The target was a DinB superfamily protein from Cytophagales.

Target sequence: MQESQRIADQLKRSMEGEAWHGPALLELLADVSAPEAAAHPLPVAHSIWELCLHLNCWQVAVLQRLQGQAMEYAPDEDWPTPPAPTEAAWQQALEQLQYTYRQLQAAILQLPDEQLEQPCPGKNYSLYILLHGLIQHILYHGGQIALLRKALQV

Starting binder sequence: DDDDDDEDAFALDFFTELGRKNPFGLAAYVLYLQLASAKDEEQVERVMRKARKLLRQSGGASPEEAAETLRIFERVAERRRAKLRRRRRR

All structures and effects reported here are predictions from a structural model, plausible but not verified by measurement.

When L26→D/Y29→K/V30→I was introduced into the starting binder, predicted binding was greatly weakened. All three positions lay in helix 2, where L26 had packed against target V60, Y99 and T100, Y29 against Q96, and V30 against C57, V60 and Y73. The variant could not be placed reliably on the target. Burying a charged aspartate in a largely nonpolar patch was a plausible cause, although the substitutions were not separated.

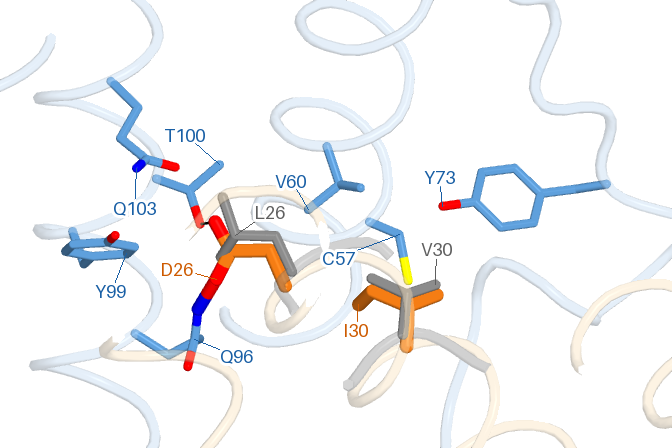
L26→D and V30→I near target C57, V60, Y73, Y99 and T100, with old side chains in gray, new ones in orange and target residues in blue. In every panel, a dashed line is a polar contact in that particular model; the discussion ignores those that don't recur across predictions.

Predicted affinity after Y29→V/V47→A was sharply reduced. The short valine at binder position 29 scarcely reached target Q96, against which tyrosine had packed, and alanine in helix 3 lost the faint contact of V47 with target E77. Both side chains shrank, suggesting lost packing, and the starting design remained the current lead.

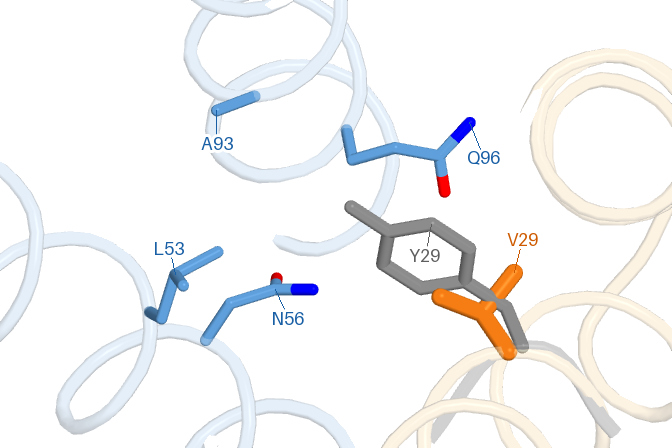
Y29→V with target L53, N56, A93 and Q96.

Bearing the Q34→F/R46→E/K50→I substitutions, the binder was predicted to bind far less strongly. In the current lead, all three residues engaged one target loop: Q34 packed against Y73 and E77 and hydrogen-bonded to the E77 backbone, while R46 and K50 of helix 3 formed salt bridges with E77. No dependable binding mode emerged, probably because these polar partners were removed and a like charge was placed near the target glutamate.

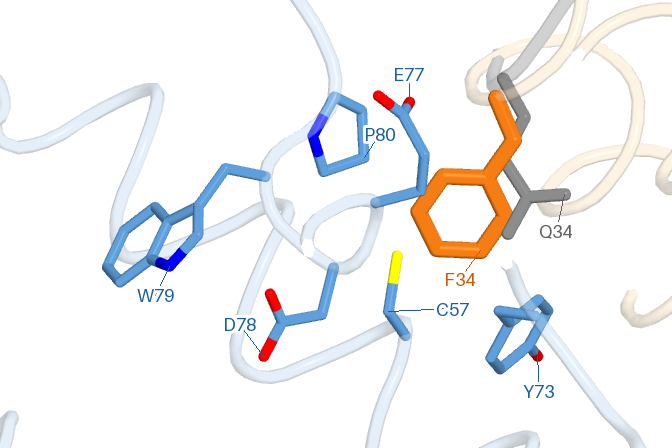
Q34→F with target C57, Y73, E77 and P80.

When Y29→R alone was introduced, predicted binding improved, and the variant became the current lead. Arginine packed against target Q96 as tyrosine had; its long, flexible chain and charged tip may have suited this polar neighbor better than a rigid ring. Binder L31 also gained packing against target M71, while L26 lost it against target V60.

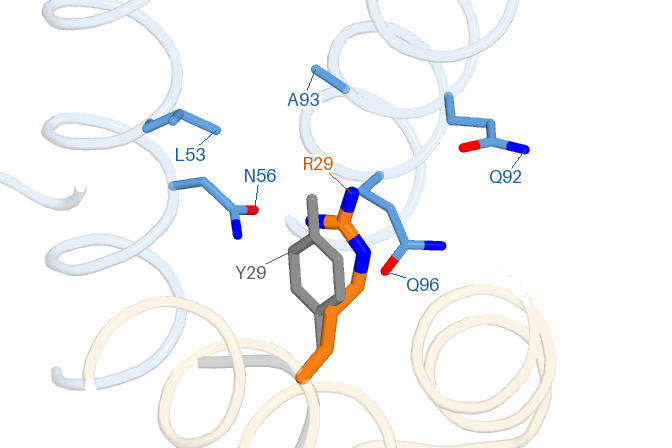
Y29→R with target N56, Q92, A93 and Q96.

Modelled affinity after R29→E/L31→M was reduced. Glutamate kept the packing against target Q96 and added a hydrogen bond, but the backbone of binder T16 lost its own bond to Q96, and methionine only grazed target M71. The new hydrogen bond apparently did not compensate for the other changes.

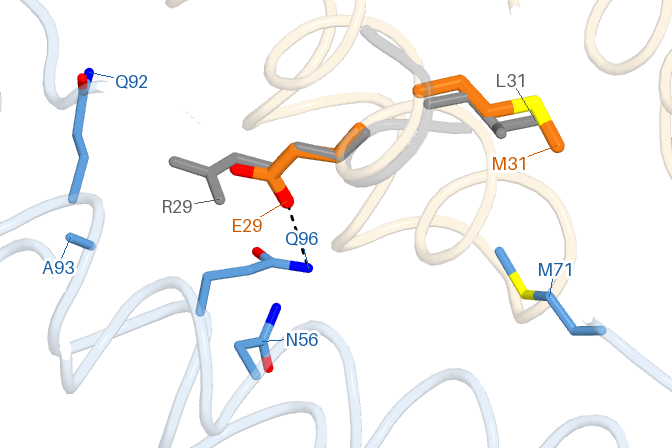
R29→E and L31→M with target M71, Q92 and Q96.

With P23→S/R88→A, the binder was predicted to bind more strongly, and both substitutions were carried forward. Proline in helix 2 had packed against target L63 and Q67. Serine retained the L63 contact and hydrogen-bonded to the Q67 side chain, which a proline side chain cannot do. Binder Q57 gained packing against target Q69, although binder T16 and R20 lost backbone hydrogen bonds. Position 88 made no lasting target contact, so serine was the likelier contributor.

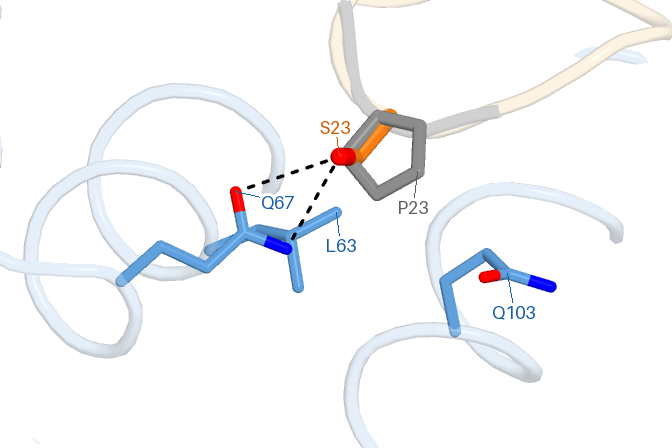
P23→S with target L63, Q67 and Q103.

When S23→A/L31→F was introduced into the current lead, predicted binding was greatly weakened. Alanine still packed against target L63 but lacked the hydroxyl that had bonded to Q67. Phenylalanine turned a marginal contact with target M71 into packing, joined there by binder A27 and V30, yet this added nonpolar contact did not rescue the variant.

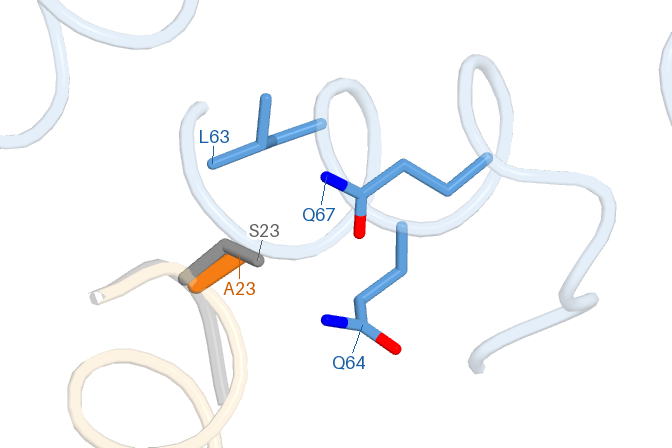
S23→A with target L63, Q64 and Q67.

Computed affinity after S37→Y was sharply reduced. Serine in helix 2 had packed against target P80 and T81 and hydrogen-bonded to the T81 backbone. Tyrosine kept only the T81 packing, and binder L33 also lost contact with P80. The ring was probably too large to let the helix sit closely against this loop.

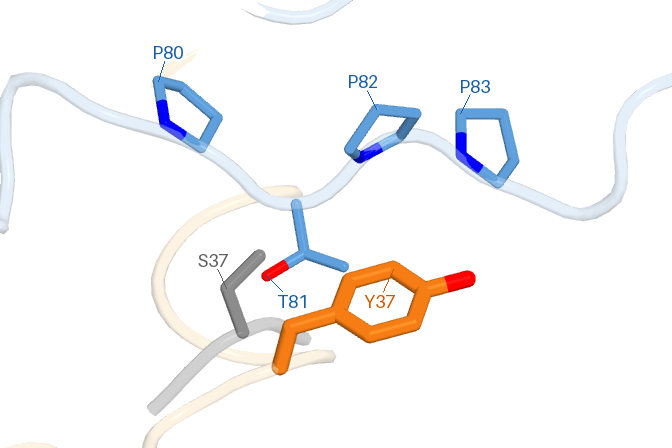
S37→Y with target P80, T81, P82 and P83.

Bearing L31→F alone, the binder was predicted to bind with about the same strength, and the substitution was not retained. Phenylalanine again packed against target M71 where leucine had made little contact, so extra packing there seemed to offer little. This result pointed to S23→A as the main liability in the earlier pair.

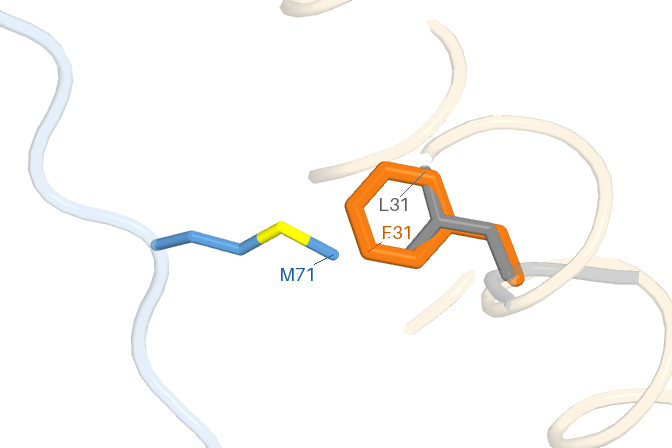
L31→F with target M71.

When S23→A/L33→F was introduced, predicted binding was weakened. Phenylalanine in helix 2 kept the leucine's contact with target P80 and extended to P83, while alanine again gave up the hydrogen bond to target Q67. The decline was consistent with a need for the serine hydroxyl, although the effect of L33→F alone remained unknown.

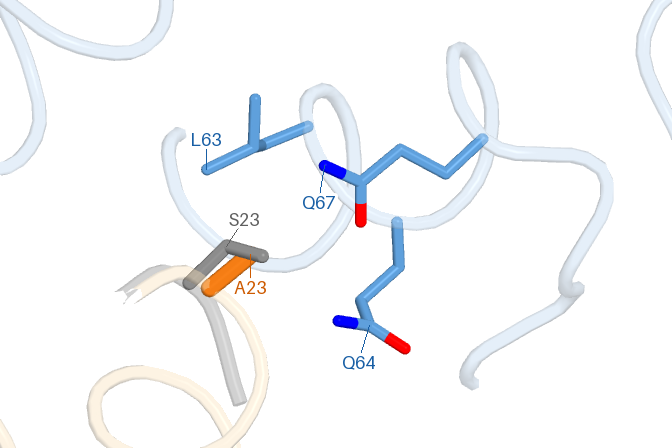
S23→A with target L63, Q64 and Q67.

Predicted affinity after A27→Y/L54→Y was greatly reduced. Tyrosine at binder position 27 in helix 2 packed against target V60, Q64 and M71, which alanine had only brushed; position 54 in helix 3 remained at the fringe of target Q64. Binder S23 lost its packing against target L63, and binder K21 and Q57 lost hydrogen bonds to target Y99 and Q69. The added bulk may have pushed neighboring contacts apart.

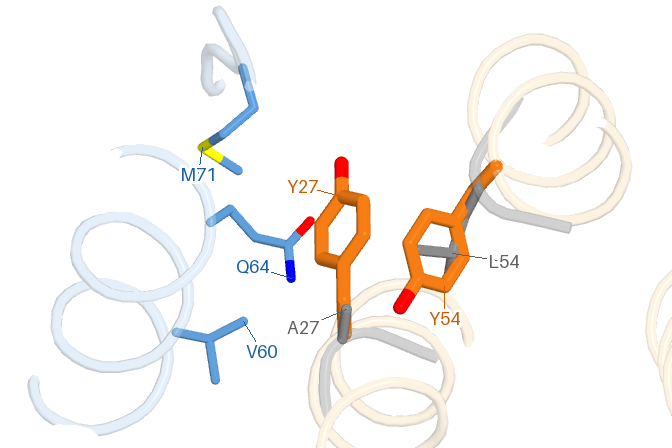
A27→Y and L54→Y with target V60, Q64 and M71.

Carrying E7→L/F10→E/L26→A, the binder was expected to bind more strongly, and this variant became the current lead. Positions 7 and 10 in helix 1 had no persistent target contacts before or after. Leucine at position 26 had packed against target Y99, T100 and Q103, whereas alanine lightly touched V60, Q96, T100 and Q103. Binder D13 and the G19 backbone gained hydrogen bonds to target Q92 and Q103, respectively, and binder R20 exchanged its salt bridge with target E95 for packing against Y99. The smaller side chain may have let helix 1 settle differently, but no substitution was tested alone.

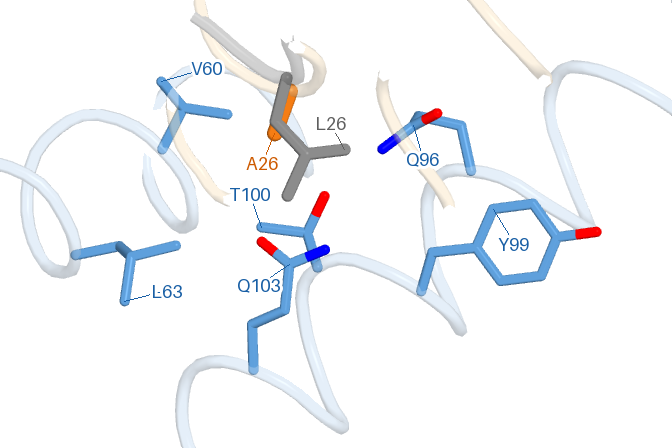
L26→A with target V60, Q96, Y99, T100 and Q103.

When D2→E/R29→Y was introduced into the current lead, modelled binding was weakened. Tyrosine packed against target Q96, as arginine had, and position 2 stayed off the interface. Binder L12 lost contact with target P83, while G19 and R20 gained polar contacts. The contacts did not clearly explain the decline, but it agreed with the earlier preference for arginine at position 29.

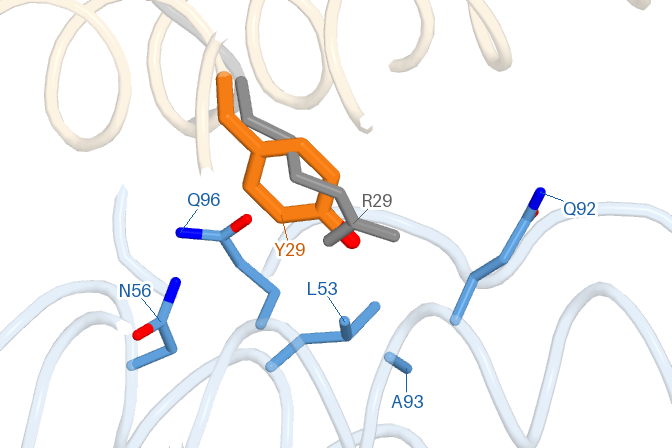
R29→Y with target N56, Q92, A93 and Q96.

Predicted affinity after T16→N was reduced. Asparagine in helix 1 kept the threonine's packing against target Q92 and added a hydrogen bond to it. However, binder D13 lost its bond to Q92, L12 left target P83, and the G19 backbone switched from target Q103 to Q96. The new bond seemed to come at the expense of the helix's existing arrangement.

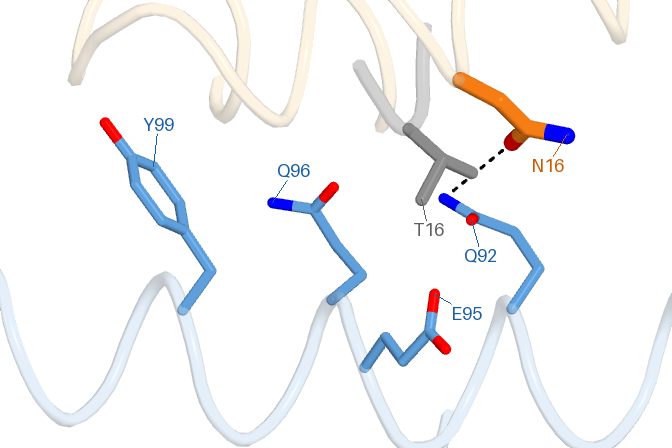
T16→N with target Q92, E95, Q96 and Y99.

Bearing L18→V/R29→Y, the binder was predicted to bind less strongly. Position 18 in helix 1 had no stable target contact with either side chain, and tyrosine again packed against target Q96. Binder R20 regained its salt bridge with target E95, to no net benefit. The contacts offered no clear explanation, but R29→Y was shared with an earlier weakened variant and was the likelier cause.

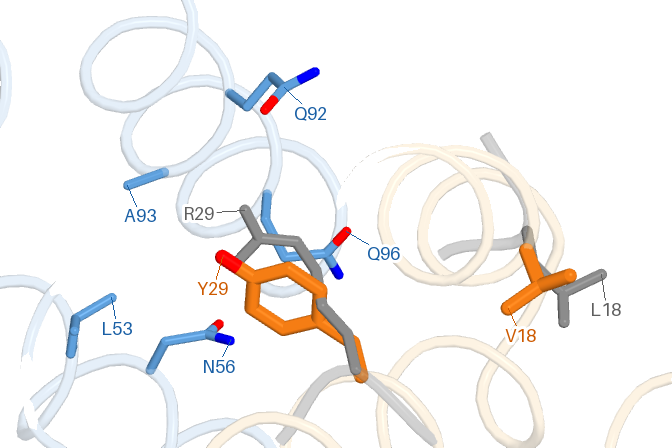
R29→Y and L18→V with target N56, Q92, A93 and Q96.

When D13→S/G19→Y/R29→Y was introduced, predicted binding was greatly weakened. Serine lost the aspartate's hydrogen bond to target Q92. Tyrosine at position 19 packed against target Y99 in place of the glycine's backbone bond to Q103, while position 29 still contacted Q96. The binder shifted, and its R20 and S23 lost contacts with target Y99, L63 and Q67, perhaps because a ring could not fit where glycine had allowed a close approach.

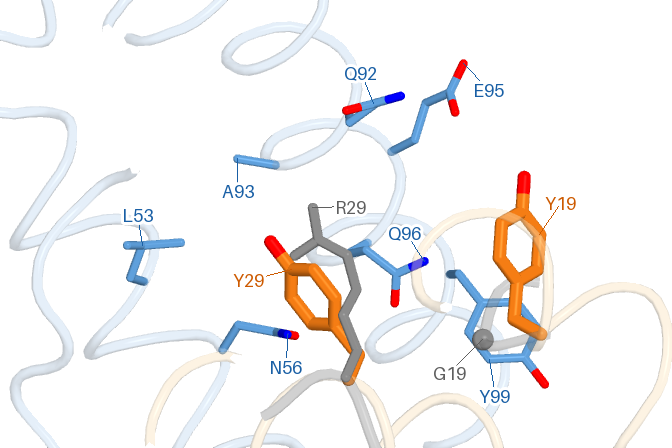
R29→Y and G19→Y with target Q92, E95, Q96 and Y99.

Computed affinity after A26→P/V30→G/K50→Q was sharply reduced. Proline packed against target L63, Y99, T100 and Q103, more fully than alanine had, but glycine abandoned the valine's packing against target C57, V60 and Y73. Glutamine still touched target E77 but lost the lysine's salt bridge there and its hydrogen bond to the E72 backbone. The binder moved, and helix 1 lost contacts with target P83 and Q92. Proline and glycine may also have destabilized helix 2.

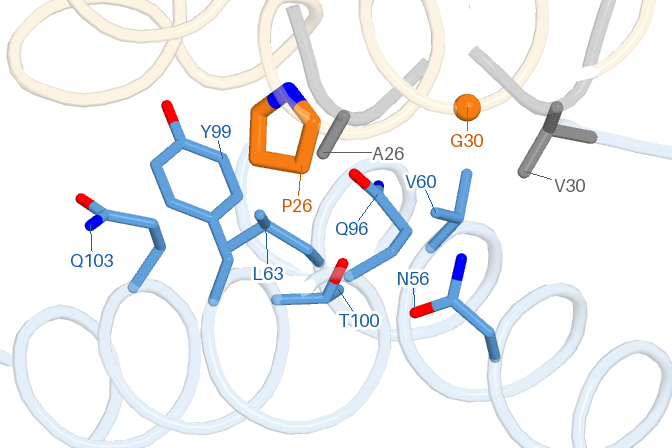
A26→P and V30→G with target V60, L63, Q96, Y99, T100 and Q103.

With A26→F/Q34→P/Q57→A, the binder was predicted to bind far less strongly. The model found no reliable placement for it. Phenylalanine may have crowded the space near target V60 and T100, proline probably disrupted helix 2 while removing the glutamine that engaged target Y73 and E77, and alanine removed the binder loop side chain that had packed against target Q69. Their contributions could not be separated.

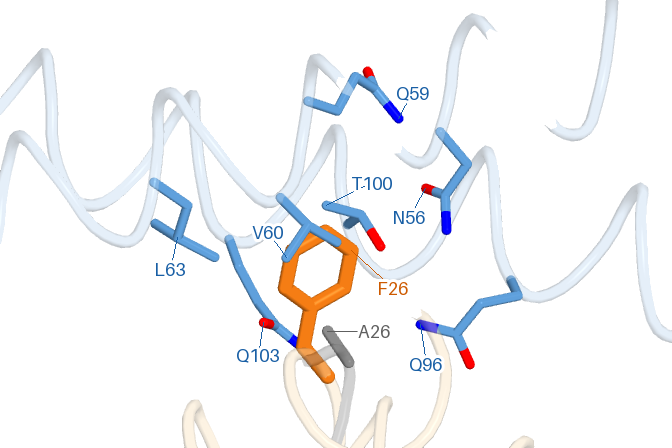
A26→F in the variant superimposed on the current lead's pose, with target V60, L63, Q96, T100 and Q103.

The best design overall carried E7→L/F10→E/P23→S/L26→A/Y29→R/R88→A. It was predicted to bind far more strongly than the starting binder, with a confidently modelled interface.

Final binder sequence: DDDDDDLDAEALDFFTELGRKNSFGAAARVLYLQLASAKDEEQVERVMRKARKLLRQSGGASPEEAAETLRIFERVAERRRAKLRRRARR

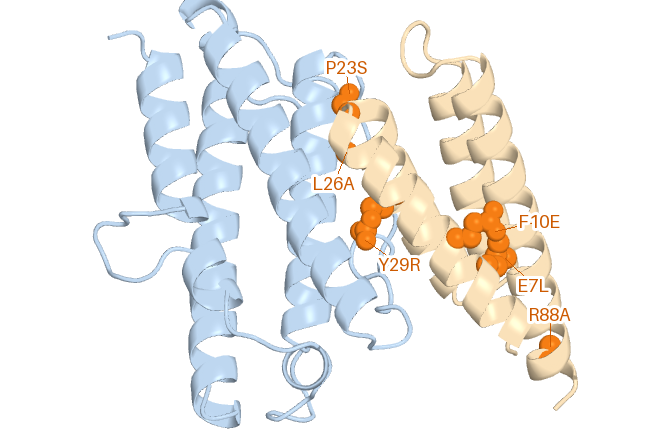
The whole final complex, with the target in pale blue, the binder in pale orange and the side chains that differ from the start as orange spheres.

The predictions favored an interface centered on binder helix 2, with side chains of closely matched size. Its nonpolar contacts came from V30 against target C57, V60 and Y73, and from L33 against target P80. Small hydroxyl-bearing residues were favored on either side: S23 for target L63 and Q67, and S37 for the target loop at P80 and T81. Arginine was preferred to tyrosine at position 29, beside target Q96, and the best design had alanines at positions 26 and 27.

The acidic target loop was met by polar and basic binder residues, with Q34, R46 and K50 engaging target E77 and K39 pairing with target D76, although support for these came only from combined substitutions or modelled contacts. In helix 1, the favored arrangement placed L12 against target P83, D13 and T16 at target Q92, the G19 backbone at target Q103, and R20 against target Y99.

The predictions argued against tyrosine at binder position 37 and against losing the hydroxyl at 23. Less directly, they disfavored large rings at 19, 26 and 27, an acid at 26 or 46, and proline or glycine in the middle of helix 2. Extra packing against target M71 brought no predicted gain, and new hydrogen bonds did not help when they displaced existing ones.